The target was an isoaspartyl peptidase from Eubacteriales, or possibly a single domain of that protein. Its binding site combined several strands, a helix and the neighboring loops, and presented both hydrophobic and charged side chains.

Target sequence: MGTAYIVRKRARFVSINGPVNLRYGTPVDAVDGFLVHNGRPLCAVTSESAHRYFARNDDGNGKARGALIGAITAKLERKDAGHQMRWDLLWSDPEAQKLRHPDHADFWLWGHAFFEADMADLEHVAGLIGARR

Starting sequence of the 94-residue minibinder: SLEVDEEDKKTLSTLDIFLKKGKVFVNVEIPEAIIEVEIRAPKLKLTEEHLEEMRRIILEVVREYREKGLTPEEVQREMHRRLEEYIKRVEAES

The predicted pose of the binder on its target:
Amino acid sequence: MGTAYIVRKRARFVSINGPVNLRYGTPVDAVDGFLVHNGRPLCAVTSESAHRYFARNDDGNGKARGALIGAITAKLERKDAGHQMRWDLLWSDPEAQKLRHPDHADFWLWGHAFFEADMADLEHVAGLIGARR
Amino acid sequence: SLEVDEEDKKTLSTLDIFLKKGKVFVNVEIPEAIIEVEIRAPKLKLTEEHLEEMRRIILEVVREYREKGLTPEEVQREMHRRLEEYIKRVEAES
């Protein structure tokens, strides 16, 4: 079952104690609201860094979840003819809208929504925008 | 009042400042790394004005990084130094 989270994108953290390089698939724990690796706090679970570099590891599914988030993000960021349409689909889809924080539309970031989403919801978004697994 | 360009907006979007267990934590991203600063401040009471000043300090250090080509370690050290100086002053005044 492993840890609560895994690294989904290579990350380098630099603190007073020096650099830590975390490779894809590295397990990390959550302690007191922080992501922790080898006893070293990295960032808050609620931080944008957590959303960008880590994925939840529910019952060992962190790699699959991270890969799906990565595919969705890459597809949305692609600057091609479909760029605006993919964002329009995301913003207009009732099921995708349920991923937004209910009380904070103005503070809602899609990165946070994807980080918190269940696999079924991530699969829906991927299908919606044509993101390849 | 600090003028914010597109690069500053990217920096701010990755910035997290929070207080927990008598410590101030700062995380901010530069292209090469996530910079972490941790400062002990057991009696600290932050206002919105204090948070705005911390954001200004962080942006200034990241701008220097872009202009001077600082290493991530140099960014971390300088950011820690300036934020610690400010926070200690705030804590002493409260």
């Amino acid at each position: 079952m492993g840890t609560a989270y895994i690294v989904r994108k290579r990350a380098r953290f630099v603190s007073i104690n020096g650099p830590v390089n975390l490779r894809y698939g590295t397990p990390v724990d959550a302690v007191d609201g922080f992501l922790v690796h080898n006893g070293r706090p990295l960032c808050a679970v609620t931080s944008e860094s957590a959303h960008r570099y880590f994925a939840r590891n529910d019952d060992g599914n962190g790699k699959a979840r991270g890969a799906l988030i990565g595919a969705i993000t890459a597809k949305l960021e692609r600057k091609d003819a479909g760029h605006q349409m993919r964002w329009d689909l995301l913003w207009s889809d009732p099921e995708a809208q349920k991923l937004r924080h209910p009380d904070h539309a103005d503070f809602w970031l899609w990165g946070h929504a994807f980080f918190e989403a269940d696999m079924a919801d991530l699969e829906h978004v991927a299908g919606l925008i044509g993101a390849r697994r | 009042s600090l003028e914010v360009d597109e690069e500053d907006k990217k920096t701010l979007s990755t910035l997290d400042i929070f207080l927990k267990k008598g410590k101030v934590f700062v995380n901010v991203e530069i292209p090469e790394a996530i910079i972490e600063v941790e400062i002990r401040a057991p009696k600290l009471k932050l206002t919105e004005e204090h948070l705005e000043e911390m954001r200004r300090i962080i942006l200034e250090v990241v701008r220097e990084y872009r202009e001077k080509g600082l290493t991530p370690e140099e960014v971390q050290r300088e950011m820690h130094r300036r934020l610690e100086e400010y926070i200690k002053r705030v804590e002493a005044e409260s």

In the starting model, the binder's third strand paired with the target backbone at R12 and V14, and its third helix lay alongside that stretch. Its first two strands reached target residues from D32 to Y53. Each mutant was built on the best design so far, the incumbent, and compared with it. All structures and binding effects were computed, not measured.

The first mutant changed binder D to Y at position 16 and E to K at position 36. D16, in the first strand, rested on target S47. E36, in the third, lay against target F13, S15 and L42 and shared a backbone hydrogen bond with V14. With both changes, the binder was expected to bind far less tightly, and the starting design stayed. No reliable complex emerged, so the added aromatic bulk and the charge reversal could not be judged separately.

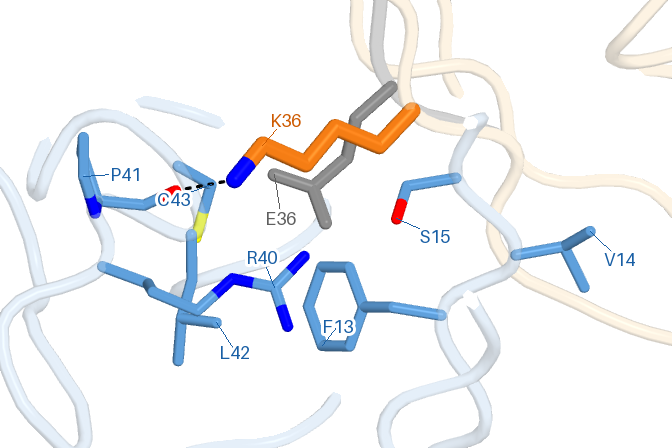
E to K at binder position 36 near target F13, V14 and L42, with the old side chain gray, the new one orange and target residues blue. Throughout, dashed lines are the polar contacts of just the one model drawn; some don't hold up in repeat predictions, and the text doesn't count them.

Next came A to Q at binder position 33, where a third-strand methyl group touched target R12. This was predicted to be an affinity-reducing change and was dropped. The mutant could not be placed on the target with confidence, but glutamine may have needed more room than this spot offered.

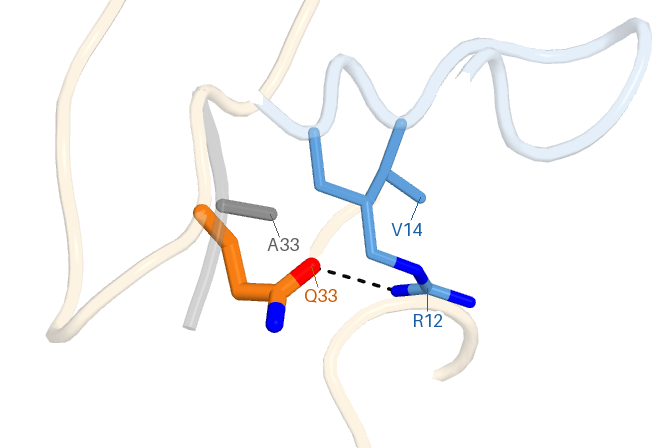
A to Q at binder position 33, beside target R12 and V14.

In the binder's first strand, K was changed to R at position 20. The lysine had hydrogen-bonded to the backbone of target D32 and leaned on F34. The mutant was predicted to associate about as readily as the incumbent, which was retained. Arginine kept the contact with target F34 but lost the hydrogen bond, suggesting that this bond alone mattered little.

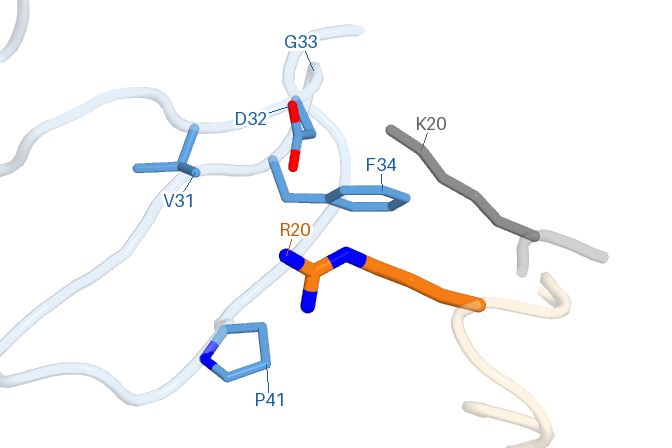
K to R at binder position 20, near target D32 and F34.

The binder's third helix then received P to I at position 72 and Q to N at position 76. P72 had only grazed target R12 and V14, while Q76 sat against V14 and S15. The pair was predicted to reduce affinity greatly and was discarded. No dependable binding geometry was found. Replacing proline might have altered the start of the helix, or the shorter amide might have fitted poorly, but neither effect was isolated.

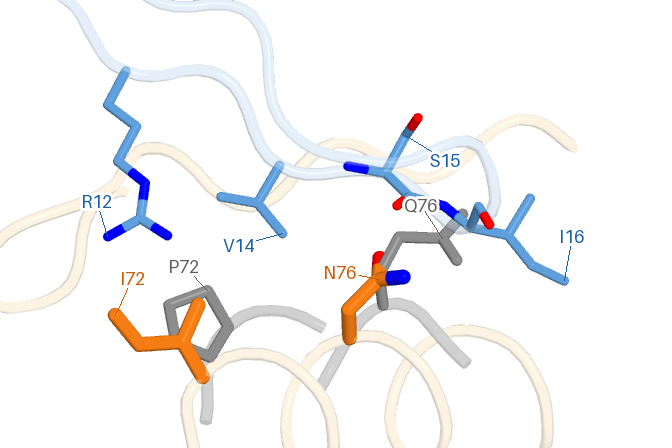
P to I at binder position 72 and Q to N at position 76, near target R12, V14 and S15.

Another mutant changed A to G at binder position 33, removing the methyl group that met target R12. It underperformed the incumbent in the predictions, and alanine stayed. Its placement was uncertain, although glycine plausibly gave up packing and loosened the strand. Together with the glutamine result, this suggested a need for a small side chain here.

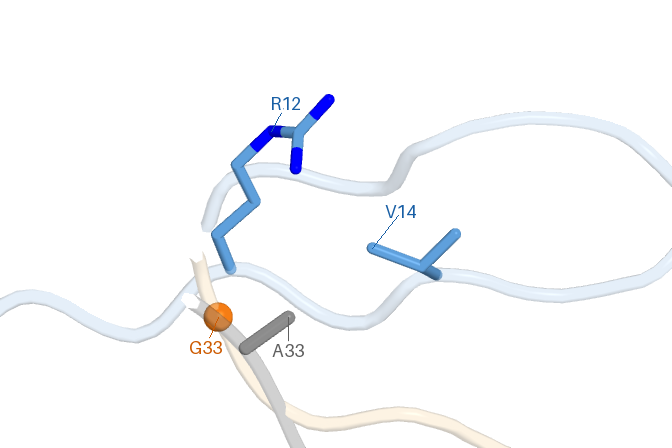
A to G at binder position 33, with target R12 and V14.

Further along the binder's third strand came I to N at position 34 and I to L at position 35. I34 had made backbone hydrogen bonds to target R12 and V14 and nestled against F13 and Y53, whereas I35 only brushed V14. Predicted binding fell sharply, and the mutant was set aside without a trustworthy model of its complex. A polar amide beside two aromatic rings seemed the likelier problem, though the leucine could have contributed.

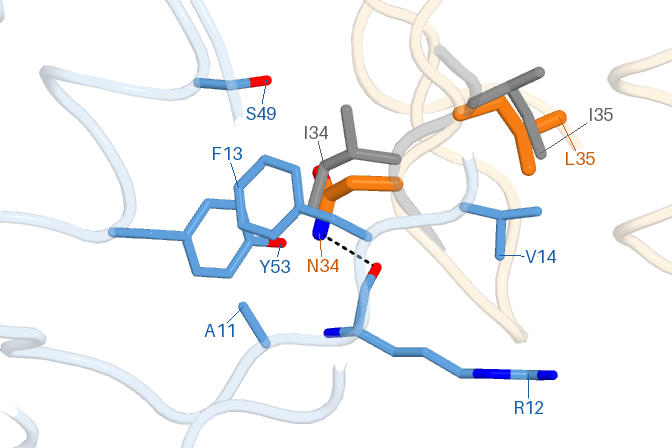
I to N at binder position 34 and I to L at position 35, near target F13, V14 and Y53.

The following mutant combined S to E at position 13, in the binder's first helix, with Q to A at position 76, in its third. S13 had scarcely reached target E48, and Q76 had contacted target V14 and S15. With these changes, the binder was expected to bind far more tightly, and it became the incumbent. E13 remained marginal, and A76 kept the glutamine's partners. Binder A33, P72 and E73 now also settled against target V14, while binder E36 lost contact with target S15. The smaller residue at position 76 probably let the binder close more snugly around target V14, although this pair alone could not establish that.

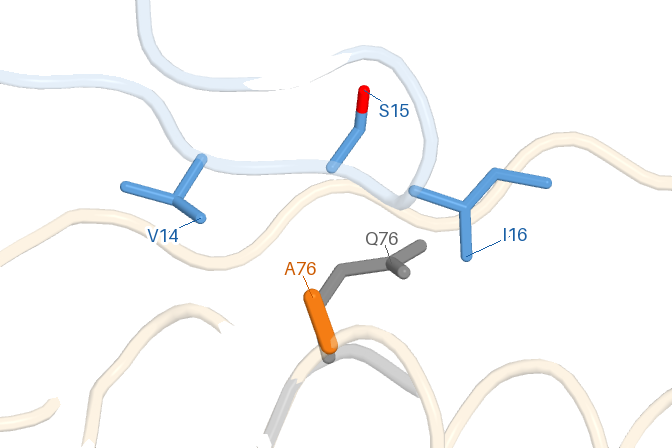
Q to A at binder position 76, beside target V14, S15 and I16.

A to Q at binder position 76 then restored glutamine in place of the alanine touching target V14 and S15, while leaving binder E13 alone. This was computed to be an affinity-reducing change, so A76 was kept. Glutamine touched the same residues, and binder E36 regained target S15, but binder A33, P72 and E73 all lost their packing against target V14. The reversal isolated a benefit from alanine and supported the idea that a long side chain here held its neighbors away from the target.

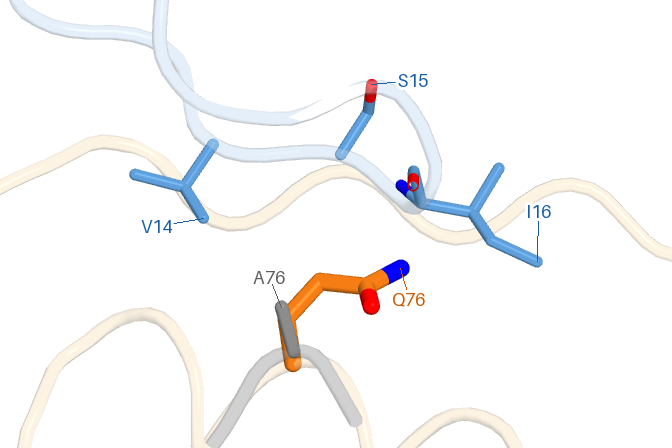
A to Q at binder position 76, beside target V14, S15 and I16.

In the same binder helix, A to S at position 76 was paired with H to E at position 80. A76 had rested on target V14 and S15, and H80 on target I16. The mutant was predicted to associate far less readily and was not kept. It gave no convincing bound arrangement. A hydroxyl and a carboxylate may have been costly to strip of water beside valine and isoleucine, but their separate effects were unknown.

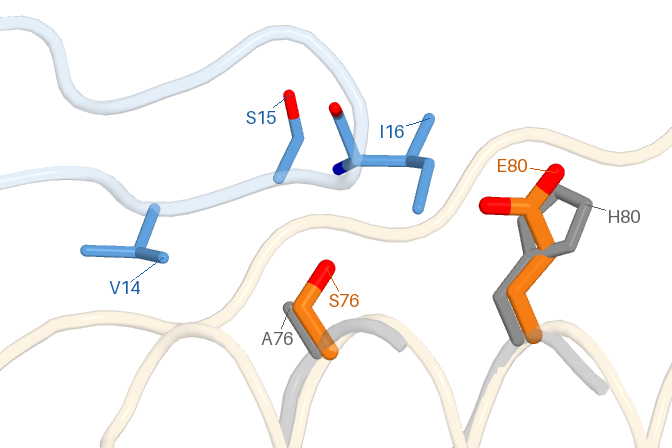
A to S at binder position 76 and H to E at position 80, near target V14, S15 and I16.

The next changes were E to M at binder position 32 and I to E at position 34. E32, in a loop, had skimmed target R12, while I34 lay in the paired strand against target F13 and Y53. Compared with the incumbent, the pair was predicted to reduce affinity severely and was rejected. Again the complex could not be modelled reliably. A charge in that aromatic patch was a plausible cause, echoing the earlier asparagine, though neither was tested alone.

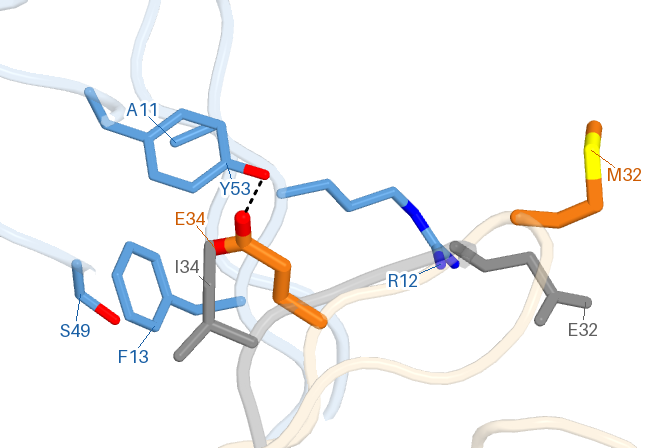
E to M at binder position 32 and I to E at position 34, near target R12, F13 and Y53.

On the binder's second strand, E was changed to F at position 29. The glutamate had formed a salt bridge with target R52 and both touched and hydrogen-bonded to Y53. This binder underperformed the incumbent in the predictions and was dropped. The ring lay against target S49, R52 and Y53, but that packing apparently could not replace the polar bonds. Elsewhere, binder D16 left target S47, and at target D32, binder K21 lost its salt bridge while binder K20 traded its hydrogen bond for a salt bridge.

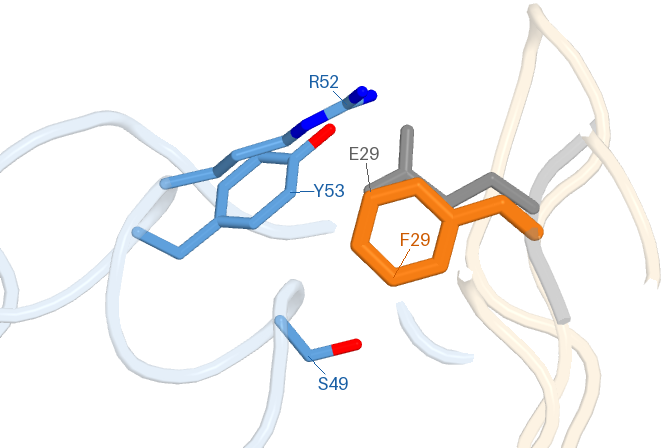
E to F at binder position 29, facing target S49, R52 and Y53.

A to Q at binder position 33 then recurred, now in a design whose alanine touched target V14 as well as R12. Predicted binding was greatly reduced, and alanine was retained. No credible pose was available to inspect, but the closer fit around target V14 may have left even less space for glutamine than before.

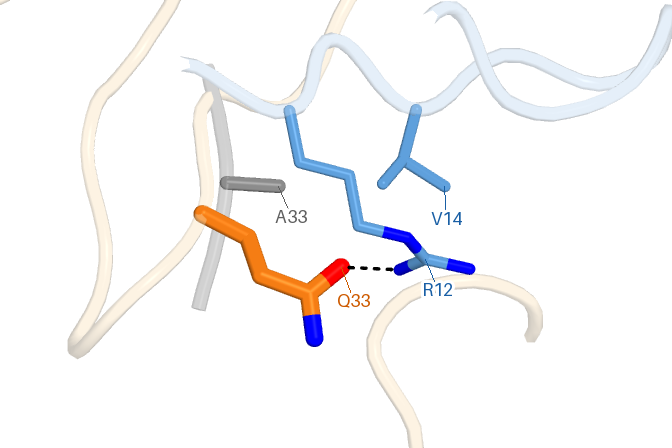
A to Q at binder position 33, next to target R12 and V14.

E to Q at binder position 29 removed the charge from the side chain bonded to target R52 and Y53 while nearly preserving its shape. With this change, the binder was expected to bind less tightly, and the incumbent stood. Glutamine hydrogen-bonded to target S49 and R52 and rested on S49, but lacked the salt bridge and the contact with Y53. Binder K20 and K21 also lost their bonds to target D32, and binder F25 came off target F34. As with phenylalanine, the missing carboxylate was the likely cause.

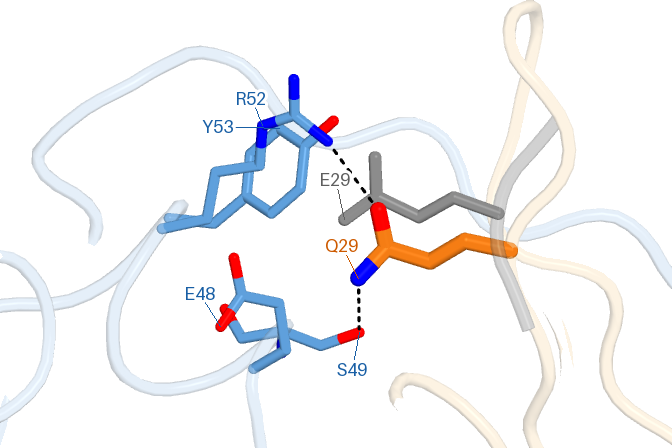
E to Q at binder position 29, among target S49, R52 and Y53.

The next mutant carried E to V at binder position 36. In the incumbent, this glutamate touched target F13 and L42, shared a backbone hydrogen bond with V14 and formed a salt bridge with R40. The change was predicted to be affinity-enhancing, and the mutant became the incumbent. Valine kept the backbone bond and the contact with target F13, but gave up L42 and R40. The contacts alone therefore did not explain the gain. Valine's branched side chain favors strands, and it may also have suited the neighboring aromatic ring better than a carboxylate did.

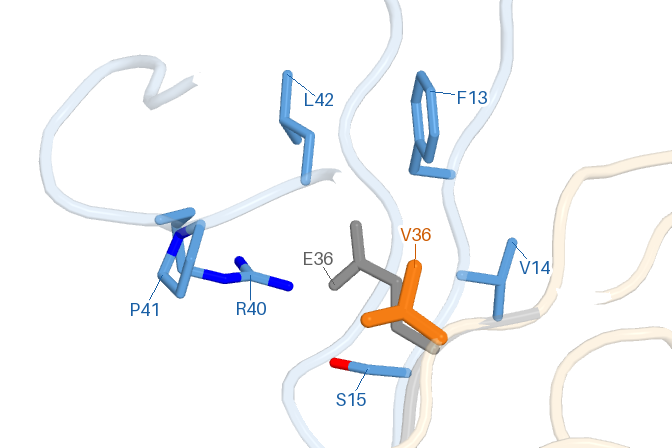
E to V at binder position 36, near target F13, V14, R40 and L42.

The binder's second strand next received N to I at position 27 and E to R at position 29. N27 had hydrogen-bonded to the backbone of target L42 and touched C43, while E29 engaged target R52 and Y53. The mutant was predicted to associate far less readily and was discarded. Isoleucine lay against target L42 and C43 without the hydrogen bond. Arginine found a salt bridge with target E48 and touched R52 and Y53, but brought its positive charge close to that of R52. Binder K20 and K21 again lost their bonds to target D32. Repulsion and lost polar bonds probably both contributed.

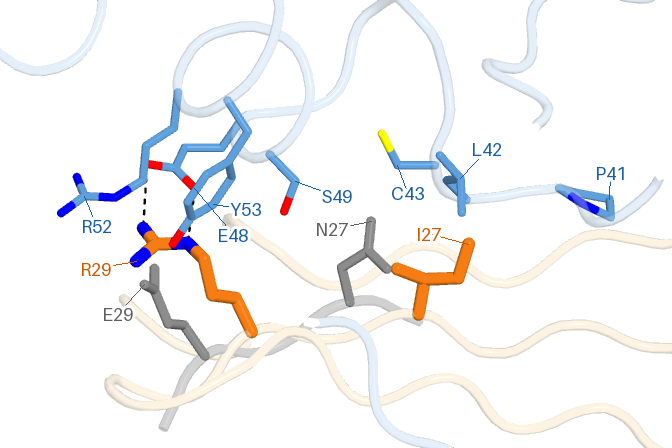
N to I at binder position 27 and E to R at position 29, near target L42, C43, E48 and R52.

F to M at binder position 25 came with E to D at position 32. F25, in the second strand, had covered target F34, P41 and L42, while E32 hardly reached target R12. The pair was predicted to roughly preserve affinity and was not adopted. Methionine kept target F34 and P41, and the aspartate stayed peripheral. Binder I34 gained contact with target A11, while binder A33 lost target R12. A flexible hydrophobic side chain apparently could stand in for the ring.

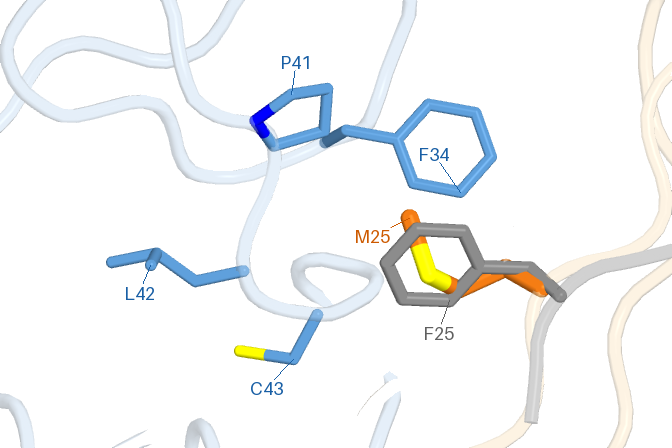
F to M at binder position 25, beside target F34, P41 and L42.

Another mutant joined E to N at binder position 13 with P to S at position 72. E13 had only brushed target E48, and P72 had leaned on target V14. In the predictions it performed like the incumbent, which stayed. N13 made no persistent contact, S72 merely grazed target R12 and V14, and binder E73 slipped off V14. Neither the charge at position 13 nor every contact around target V14 seemed essential.

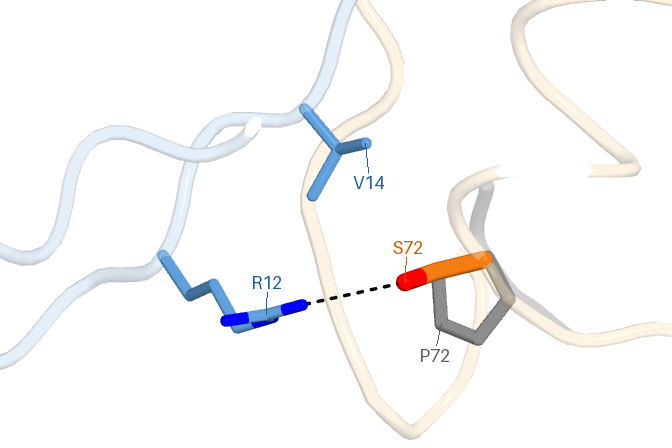
P to S at binder position 72, near target R12 and V14.

F to H at binder position 18 was combined with A to G at position 76. In the incumbent, F18 of the first strand touched target A44, and A76 touched target V14 and S15. Predicted binding was essentially unchanged, and neither change was carried forward. Histidine contacted target F34 and A44, glycine only skimmed target I16, and binder E73 lost target V14. Smallness may have mattered more than direct packing at position 76, although the two changes could have offset each other.

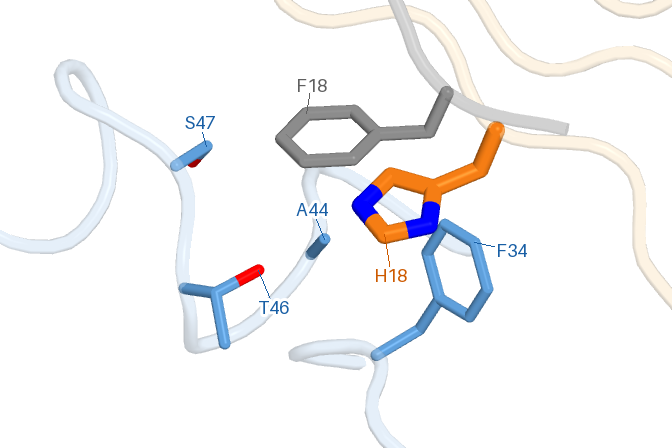
F to H at binder position 18, near target F34, A44 and S47.

E to A at binder position 32 was then paired with I to Y at position 34. E32 had lain at the fringe of target R12, and I34 against target F13 and Y53. With these changes, the binder was expected to bind far less tightly, and it was rejected. Tyrosine preserved the backbone pairing and both aromatic contacts, and added packing and a hydrogen bond with target S49. However, binder E29 no longer rested against target Y53. The larger ring may have crowded this patch, though an effect of the alanine was not excluded.

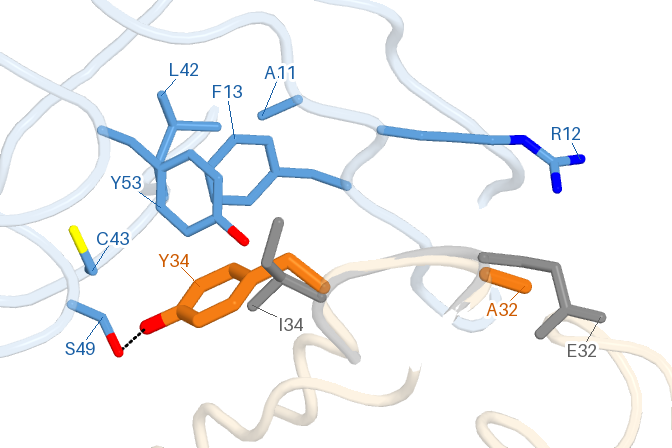
E to A at binder position 32 and I to Y at position 34, near target R12, F13, S49 and Y53.

The best design overall carried S to E at position 13, E to V at position 36 and Q to A at position 76. It was predicted to bind far better than the starting design, and its interface was modelled with confidence.

Final sequence: SLEVDEEDKKTLETLDIFLKKGKVFVNVEIPEAIIVVEIRAPKLKLTEEHLEEMRRIILEVVREYREKGLTPEEVAREMHRRLEEYIKRVEAES

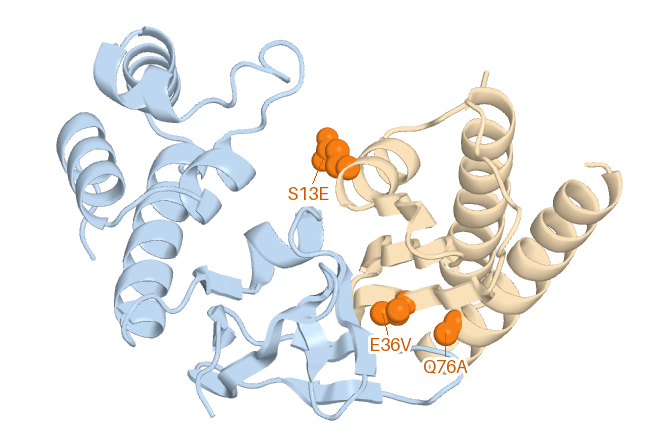
The whole final complex, with the target pale blue, the binder pale orange and the side chains that differ from the start as orange spheres.

The predictions favored a binder whose third strand paired with the target backbone at R12 and V14 and carried compact, nonpolar side chains. That meant alanine at position 33, isoleucine at 34 against target F13 and Y53, and valine at 36 against F13. In the binder's third helix they favored a small residue at position 76, with alanine the best supported, flanked by E73 bridging to target R12 and H80 resting on target I16. On the second strand they favored glutamate at position 29, opposite target R52 and Y53. The best model also kept binder N27 bonded to the backbone of target L42, and binder K20 and K21 at target D32.

Binder positions 13, 18, 20, 25, 32 and 72 each accepted a substitute in at least one mutant. The predictions argued against glutamine or glycine at position 33, glutamine at 76, and removing or reversing the charge at 29. On the weaker evidence of paired changes, they also disfavored a polar, charged or bulky aromatic residue at position 34, and added polarity where the third helix faced target V14 and I16.